Changing a nanobody against bacterial acyl carrier protein

The target is bacterial acyl carrier protein, a small helical protein that carries growing acyl chains between enzymes.

Target sequence: MMTAVEDRIYRVVSDIMGVPVGEINDESSPDTIAAWESLSHISLVLGLEAEFGISLDPEDVLEMLSVGLIKTILSEKVAA

Starting nanobody sequence: QVQLQESGGGLEQAGDSLRLSCAASGLTFSHGAPGWFRQAPGKEREFVAYITSRRGFTYYTNSVKGRFTISRDNAKNTVYLQMNSLKPEDTAVYYCARNNFDGPPIRVEYFDYWGQGTQVTVSS

Backbone model:
Amino acid sequence: MMTAVEDRIYRVVSDIMGVPVGEINDESSPDTIAAWESLSHISLVLGLEAEFGISLDPEDVLEMLSVGLIKTILSEKVAA
Amino acid sequence: QVQLQESGGGLEQAGDSLRLSCAASGLTFSHGAPGWFRQAPGKEREFVAYITSRRGFTYYTNSVKGRFTISRDNAKNTVYLQMNSLKPEDTAVYYCARNNFDGPPIRVEYFDYWGQGTQVTVSS
Repeated sequence: MMTAVEDRIYRVVSDIMGVPVGEINDESSPDTIAAWESLSHISLVLGLEAEFGISLDPEDVLEMLSVGLIKTILSEKVAA
Repeated sequence: QVQLQESGGGLEQAGDSLRLSCAASGLTFSHGAPGWFRQAPGKEREFVAYITSRRGFTYYTNSVKGRFTISRDNAKNTVYLQMNSLKPEDTAVYYCARNNFDGPPIRVEYFDYWGQGTQVTVSS
């Protein structure tokens, strides 16, 4: 459960931000990844929505503060 | 009219504690996400801490993790920054802000309502 969803999240972040997947961890964030800015943030939201077949509303997006927090949000959305 | 009012700044010694408050009117912190930024002399304004409204997630810049705690009181429409173990490098004007939903809420450009700032000075 956590491993499969986690791997998919890491790959989407890696693809969007241009960072090797092995360098991504739960602390990865706009503060630690320079490429993570407004355009790539939007691309990440769209990429996650497409990857998991879900919708992220504006309040979800505000809570995407790190990869770890994204995992928490997506685990709620995918489990529903 | 939207207003954010910081209070609680002052002159402290290294190792002391100080609590900042930010009261809002014309908007609510129960929706949206308030945060704290700071600007030291000669530096750009930098992110300090952020708390989300829906799930209550907290996020801190690395230099304050373990020392600063952000919290909120929705009944008073107020957000707080508890600053423990203060260091001279924490000297700055501290700003309360609320983001505009347009991007990751740890960068200045994603906040559209700002307080006037409160000075925190920490002597060695």

The site on the target includes acidic residues (Asp31, Glu37, Asp57, Glu59, Asp60, Glu63, Glu76) and nonpolar ones (Pro30, Leu62, Leu65, Leu69, Ile73), spread over helices and loops. Binding was never measured, so every structure and outcome here is computed. Each chain is numbered sequentially, without an antibody numbering scheme. All changes are in the nanobody, and each mutant is built from and compared with the best design so far.

1. What does Asn99→His/Pro104→Leu do in CDR3, where Asn99 rests against the target's Leu62 and Pro104 against its Pro30 and His41? Prediction: The mutant ranks higher, and both changes are carried forward. His99 still meets Leu62, while Leu104 keeps proline's partners and also reaches the target's Glu37 and Ser38. The longer side chain may cover this surface better, although neither change is tested alone.

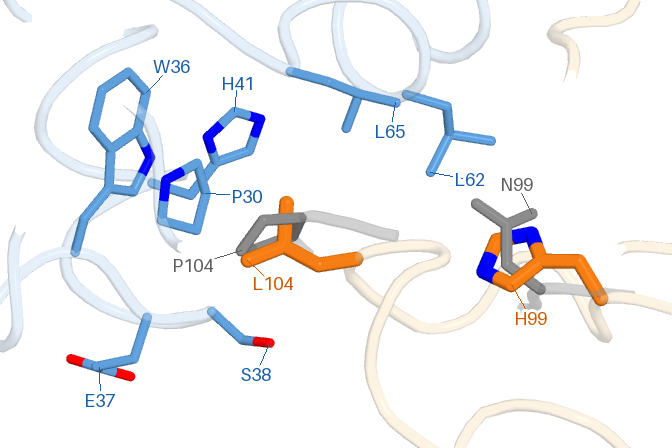
Asn99→His/Pro104→Leu near the target's Pro30, His41 and Leu62, with old side chains gray, new ones orange and target residues blue. Throughout, dashed lines are the polar contacts of just the one model drawn; only those that persist from model to model count as bonds in the text.

2. In CDR2, Ser53 hydrogen-bonds to the target's Glu59 and, through backbone, Glu63; Tyr59 hydrogen-bonds to its Ser29 and lies against its Leu65. How does Ser53→Trp/Tyr59→Arg fare? Prediction: It ranks lower. Arg59 forms a salt bridge with the target's Asp31, but Trp53 only grazes Glu63. In this setting, the new charge pair may not repay the lost contacts.

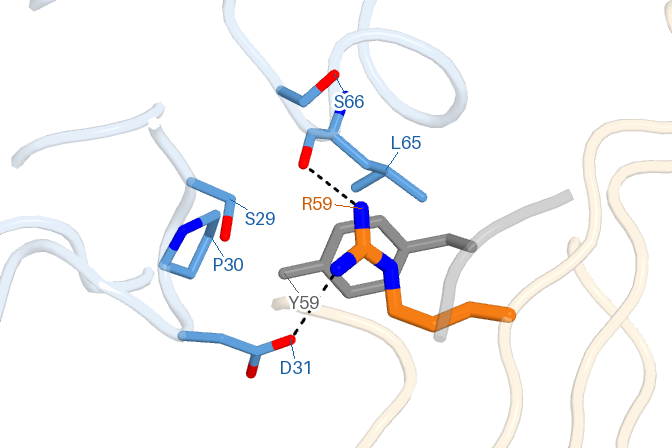
Tyr59→Arg beside the target's Ser29, Asp31 and Leu65.

3. Arg54 in CDR2 forms salt bridges with the target's Asp57, Glu59 and Asp60, while Tyr59 meets its Ser29 and Leu65. What follows from Arg54→Thr/Tyr59→Phe? Prediction: The pair is predicted to diminish binding. Thr54 keeps only a backbone hydrogen bond to the target's Glu63, and Phe59 retains Leu65 but loses Ser29. Removing a positive charge from an acidic cluster is the likelier cost.

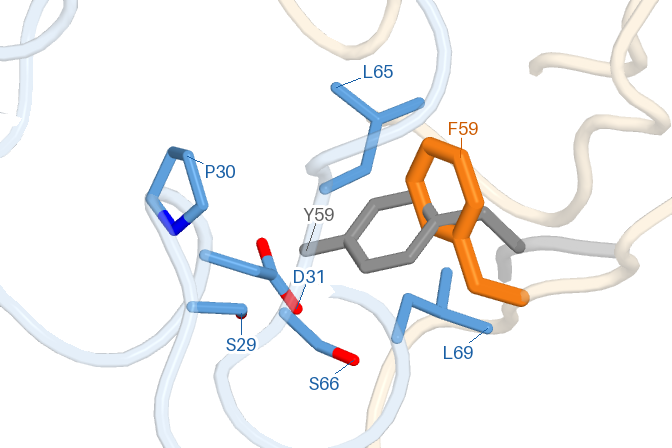
Tyr59→Phe near the target's Ser29 and Leu65.

4. What about Thr58→Phe/Ile106→Leu, given that Thr58 in CDR2 has no stable target contact and Ile106 in CDR3 touches the target's Pro30? Prediction: The effect is predicted to be neutral, so neither is kept. Phe58 only brushes the target's Leu69, and Leu106 adds its Leu65. These gains seem too peripheral to matter.

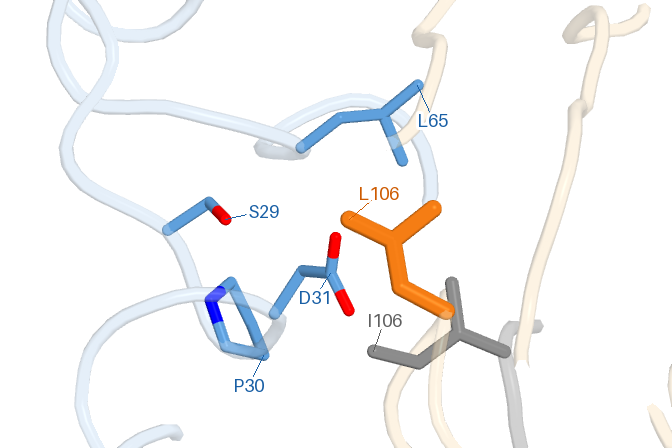
Ile106→Leu beside the target's Pro30 and Leu65.

5. Phe57 in CDR2 lies across the target's Glu63, Leu69, Thr72 and Ile73, and Arg54 pairs with its acidic cluster. What is the effect of Arg54→Gly/Phe57→Tyr? Prediction: The mutant ranks far lower, with no reliable placement on the target. Glycine removes the charge and may loosen the loop, while tyrosine brings a hydroxyl to a largely nonpolar patch. Either could contribute.

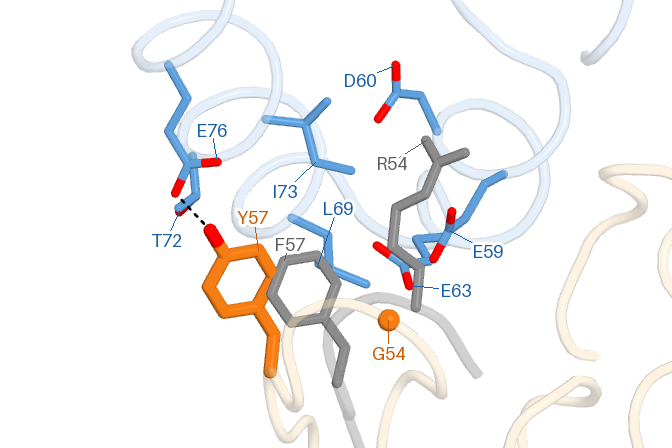
Arg54→Gly/Phe57→Tyr with the target's Glu59, Asp60, Leu69 and Ile73.

6. How does Tyr59→Glu/Ile106→Leu compare, when Tyr59 contacts the target's Ser29 and Leu65, and Ile106 its Pro30? Prediction: It ranks about level and is set aside. Glu59 of the nanobody hardly reaches the target's Leu65, but Leu106 and Tyr50 now lean against that leucine. Their contacts may compensate, suggesting that the tyrosine at 59 is dispensable.

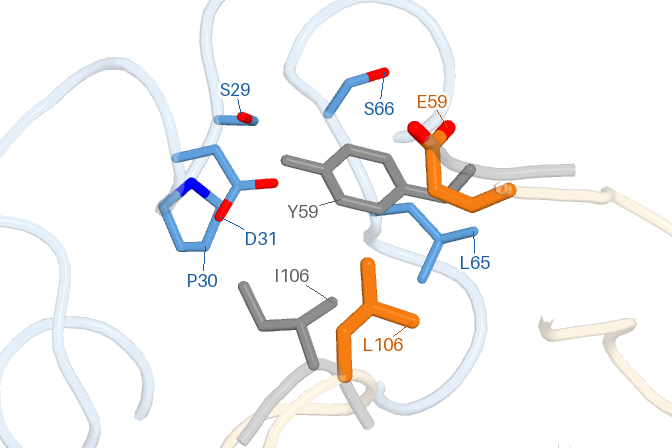
Tyr59→Glu/Ile106→Leu near the target's Ser29, Pro30 and Leu65.

7. Arg54→Ser/Phe57→Ile replaces the arginine at the target's acidic cluster and the ring over its Leu69 and Ile73. What happens? Prediction: The pair is predicted to be strongly deleterious, and the complex cannot be modelled with confidence. Serine cannot form salt bridges, and isoleucine, though hydrophobic, lacks a broad flat face. Two anchors are probably weakened at once.

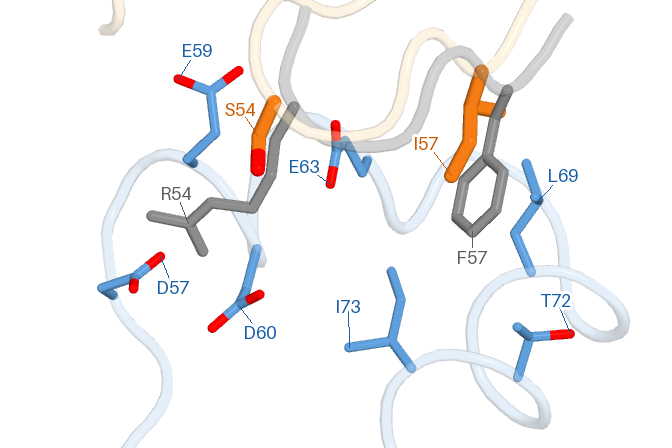
Arg54→Ser/Phe57→Ile with the target's Asp57, Asp60, Leu69 and Ile73.

8. What of Ser53→Arg/Phe57→Ile, which replaces a hydrogen-bond partner of the target's Glu59 and Glu63 along with the ring over its Leu69, Thr72 and Ile73? Prediction: This mutant ranks lower. Arg53 forms a salt bridge with Glu59, but Ile57 reaches only Glu63 and Leu69. The added charge apparently cannot offset the reduced coverage. The drop is milder than in mutant 7, consistent with Arg54 mattering.

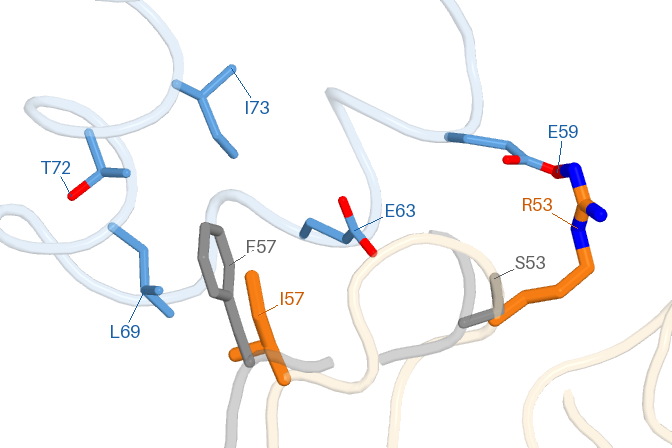
Ser53→Arg/Phe57→Ile beside the target's Glu59, Glu63 and Leu69.

9. Thr52 in CDR2 hydrogen-bonds to the target's Glu63, and Arg107 in CDR3 just skims its Glu37. How does Thr52→Ile/Arg107→His do? Prediction: It is predicted to diminish binding sharply, leaving the docking uncertain. Isoleucine is branched like threonine but has no hydroxyl to offer the carboxylate. That is a plausible cause, though the loss of charge at 107 may contribute.

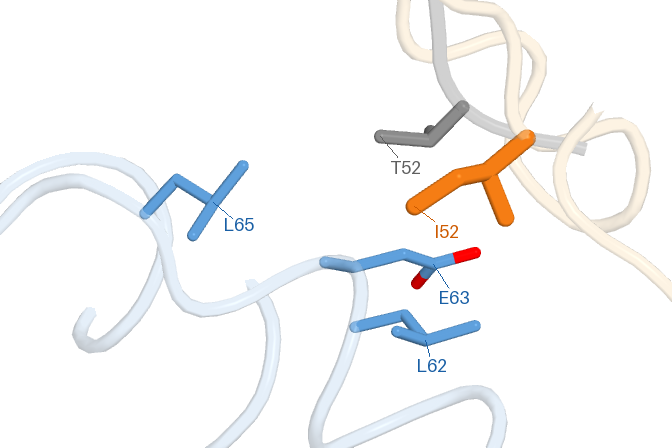
Thr52→Ile near the target's Leu62, Glu63 and Leu65.

10. Thr52 bonds to the target's Glu63, which Gly56 only brushes. What does Thr52→Pro/Gly56→Pro do to CDR2? Prediction: The mutant ranks lower and has no dependable binding geometry. The hydroxyl is again missing, and two prolines restrict the backbone, possibly distorting the loop that presents Arg54, Arg55 and Phe57.

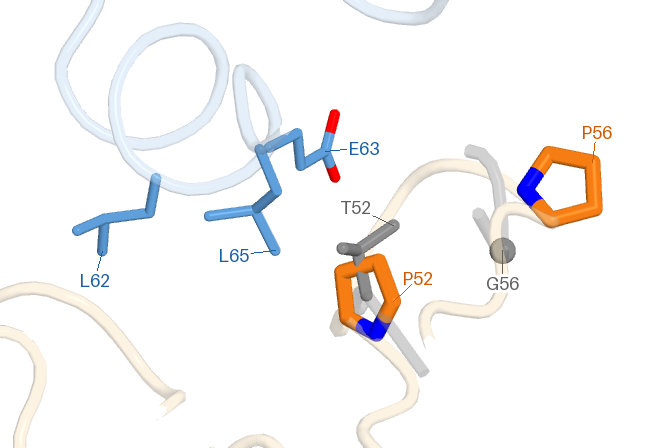
Thr52→Pro/Gly56→Pro near the target's Glu63.

11. In CDR3, Phe101 rests against the target's Leu62 and Ile106 against its Pro30. What results from Phe101→Gly/Ile106→Leu? Prediction: The ranking hardly moves, and the changes are not kept. Both new residues make only glancing contacts, while Tyr50 gains the target's Leu65. The ring at 101 appears to contribute little in this design.

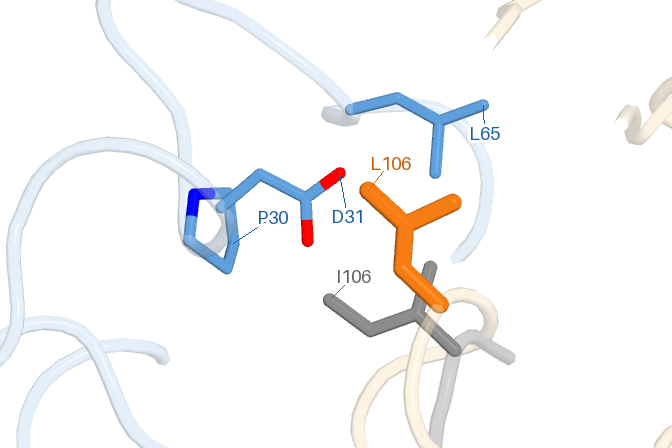
Ile106→Leu with the target's Pro30, Asp31 and Leu65.

12. Gly56 makes faint contact with the target's Glu63, as does Tyr110 of CDR3 with its Ser38. How does Gly56→Asn/Tyr110→Asp rank? Prediction: It ranks lower, without a trustworthy model of the complex. Such slight contacts do not explain the result. The loop may need glycine's flexibility, or the acidic target may repel the aspartate.

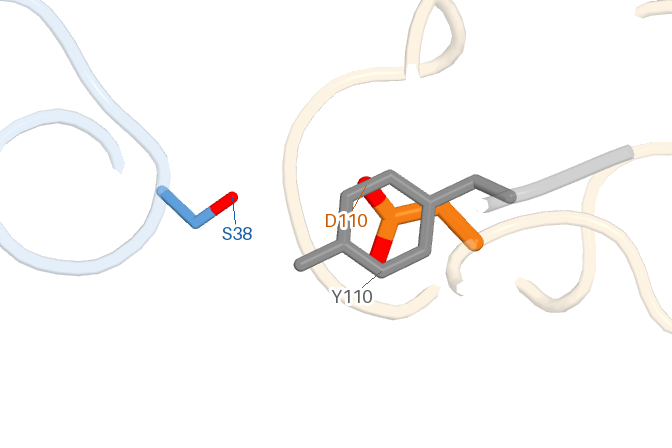
Tyr110→Asp near the target's Ser38.

13. What happens with Arg54→His/Phe57→His, at the positions facing the target's acidic cluster and its Leu69 and Ile73? Prediction: Binding is predicted to diminish greatly, and no convincing arrangement emerges. Histidine is shorter than arginine and mostly uncharged at neutral pH. It is also smaller and more polar than phenylalanine, so it probably fills neither role.

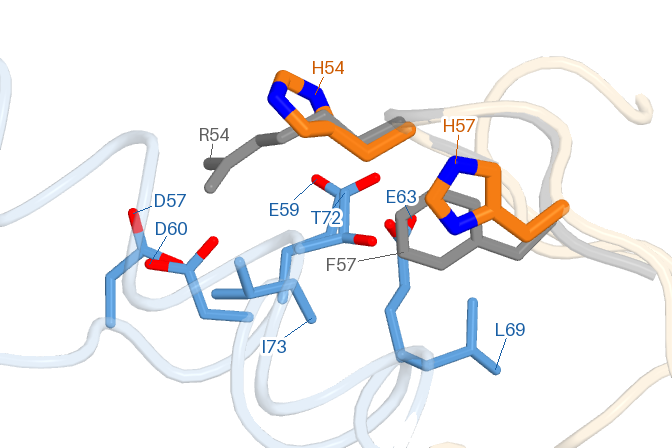
Arg54→His/Phe57→His with the target's Asp57, Asp60, Leu69 and Ile73.

14. Phe57 spans the target's Glu63, Leu69, Thr72 and Ile73, and Pro105 in CDR3 touches its Leu65. What is the effect of Phe57→Leu/Pro105→Leu? Prediction: The pair is predicted to be deleterious. Leu57 retains only Leu69. Leu105 meets the target's Pro30, Glu37 and His41, but Leu104 gives up the first two. With CDR3 largely trading contacts, the shrunken footprint at 57 is the likelier cause.

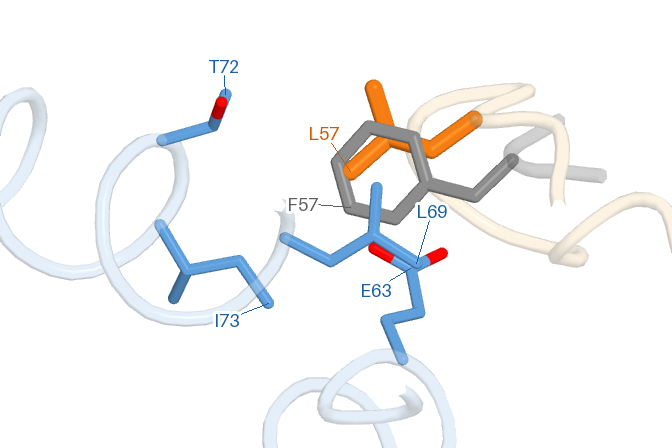
Phe57→Leu beside the target's Leu69, Thr72 and Ile73.

15. Thr52→Leu/Tyr59→Leu replaces residues that hydrogen-bond to the target's Glu63 and Ser29, respectively. How does it fare? Prediction: It ranks far lower, and its position on the target is unresolved. Since mutant 6 lost Tyr59 without a net penalty, suspicion falls on position 52, where another side chain without a hydroxyl now stands.

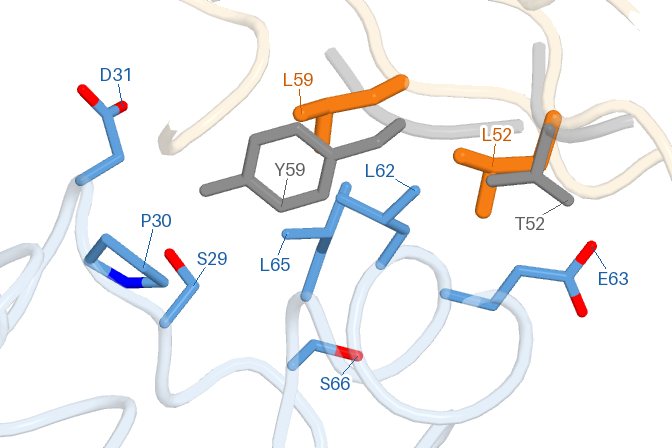
Thr52→Leu/Tyr59→Leu near the target's Ser29, Glu63 and Leu65.

16. Tyr59 contacts the target's Ser29 and Leu65, while Gly103 in CDR3 lightly touches its Ser38 and Leu62. What does Tyr59→Arg/Gly103→Leu do? Prediction: The pair is predicted to boost binding, and both changes are carried forward. Arg59 forms a salt bridge with the target's Asp31, and Leu103 has no lasting target contact. The nanobody shifts, bringing Tyr50 and Thr52 against Leu65. Mutant 2 had the same bridge yet ranked lower, so the gain may depend on the shift or a reshaped CDR3.

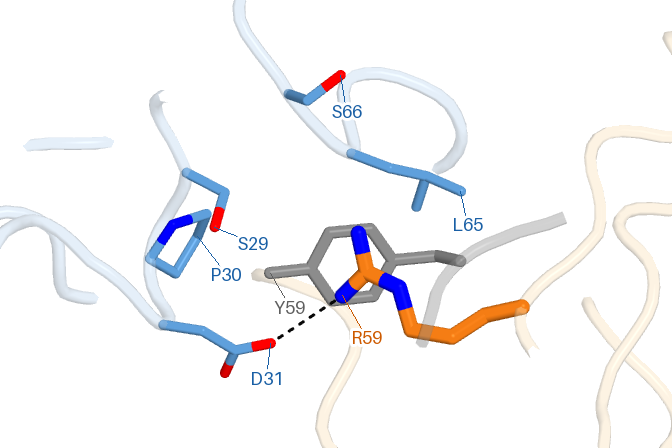
Tyr59→Arg with the target's Ser29, Asp31 and Leu65.

17. Ser53 now has only a backbone hydrogen bond to the target's Glu63, and Thr58 has no persistent contact. What follows from Ser53→Trp/Thr58→Phe? Prediction: The mutant ranks higher and becomes the best design so far. Trp53 only skims the target's Glu59 and Glu63, and Phe58 makes no stable contact, but Arg54 gains a salt bridge and a backbone hydrogen bond with Glu59. The benefit may be indirect, through the shape of CDR2. Both changes appeared earlier without a gain, so context seems to matter.

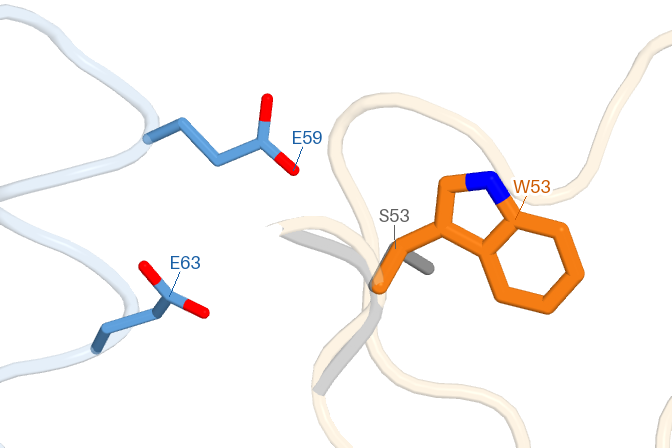
Ser53→Trp near the target's Glu59 and Glu63.

18. Ala33 in CDR1 grazes the target's Leu62, and Ile106 now sits against its Leu62 and Leu65. How does Ala33→Asn/Ile106→Leu compare? Prediction: It is predicted to be strongly deleterious. Asn33 hydrogen-bonds to the backbone of Leu62, but Leu106 loses steady contact and Leu104 leaves Leu62. One polar bond seems a poor exchange for that nonpolar cover.

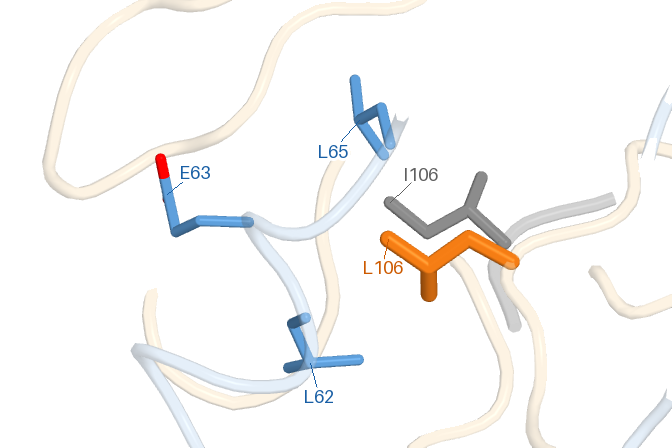
Ile106→Leu beside the target's Leu62 and Leu65.

19. Ala33 just reaches the target's Leu62, against which Phe101 also rests. What is the outcome of Ala33→Asn/Phe101→Gly? Prediction: The mutant ranks far lower. Asn33 makes the same backbone bond, Gly101 scarcely touches Leu62, and Leu104 again withdraws from it. Pro105 also loses the target's Pro30 and Glu37. Asn33, common to both large drops, may crowd CDR3 away, although its partner changes were neutral only in an earlier design.

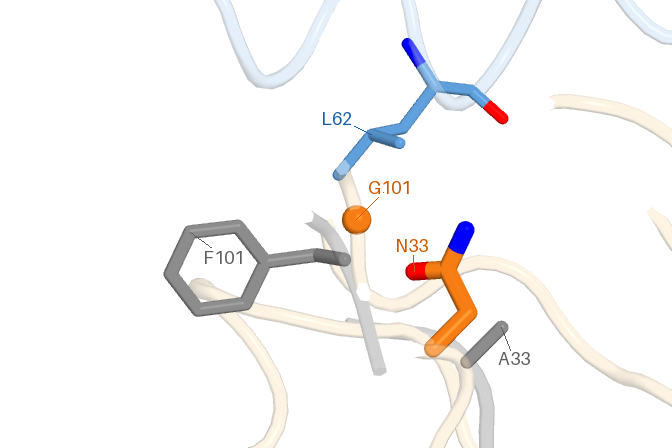
Ala33→Asn/Phe101→Gly near the target's Leu62.

The best design overall is mutant 17, carrying Ser53→Trp/Thr58→Phe/Tyr59→Arg/Asn99→His/Gly103→Leu/Pro104→Leu. It ranks far higher than the starting nanobody, and its interface is predicted with moderate confidence.

Final sequence: QVQLQESGGGLEQAGDSLRLSCAASGLTFSHGAPGWFRQAPGKEREFVAYITWRRGFFRYTNSVKGRFTISRDNAKNTVYLQMNSLKPEDTAVYYCARHNFDLLPIRVEYFDYWGQGTQVTVSS

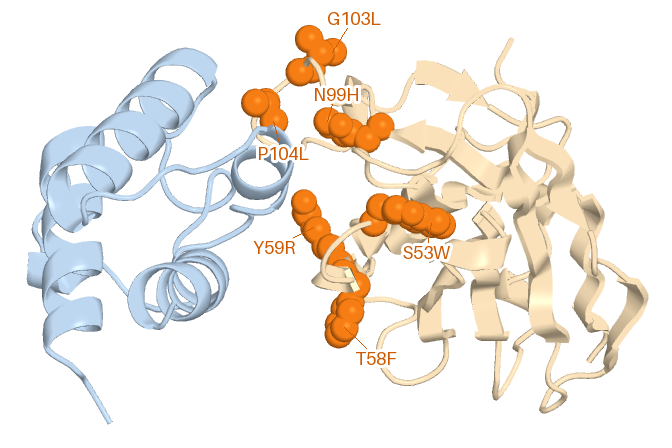
The whole final complex, with the target pale blue, the nanobody pale orange and side chains that differ from the start as orange spheres.

Against this target, the predictions favor a CDR2 that combines positive charge, a hydroxyl and an aromatic ring. Arg54 pairs with the target's Asp57, Glu59 and Asp60, and Arg55, which was never varied, with its Asp60, Glu63 and Glu76. Thr52 hydrogen-bonds to the target's Glu63, and Phe57 covers its Leu69, Thr72 and Ile73. Arg59 can reach the target's Asp31, though that position is more forgiving. Nonpolar side chains complete the interface: Tyr50, Phe101, Leu104 and Ile106 around the target's Leu62 and Leu65, and Pro105 against its Pro30, Glu37 and His41.

The predictions disfavor removing the charge at nanobody position 54, the hydroxyl at 52, the glycine at 56 or the phenylalanine at 57, and placing asparagine at 33. Because changes came in pairs, these preferences are inferences, and a new salt bridge or hydrogen bond is best weighed against the contacts it displaces.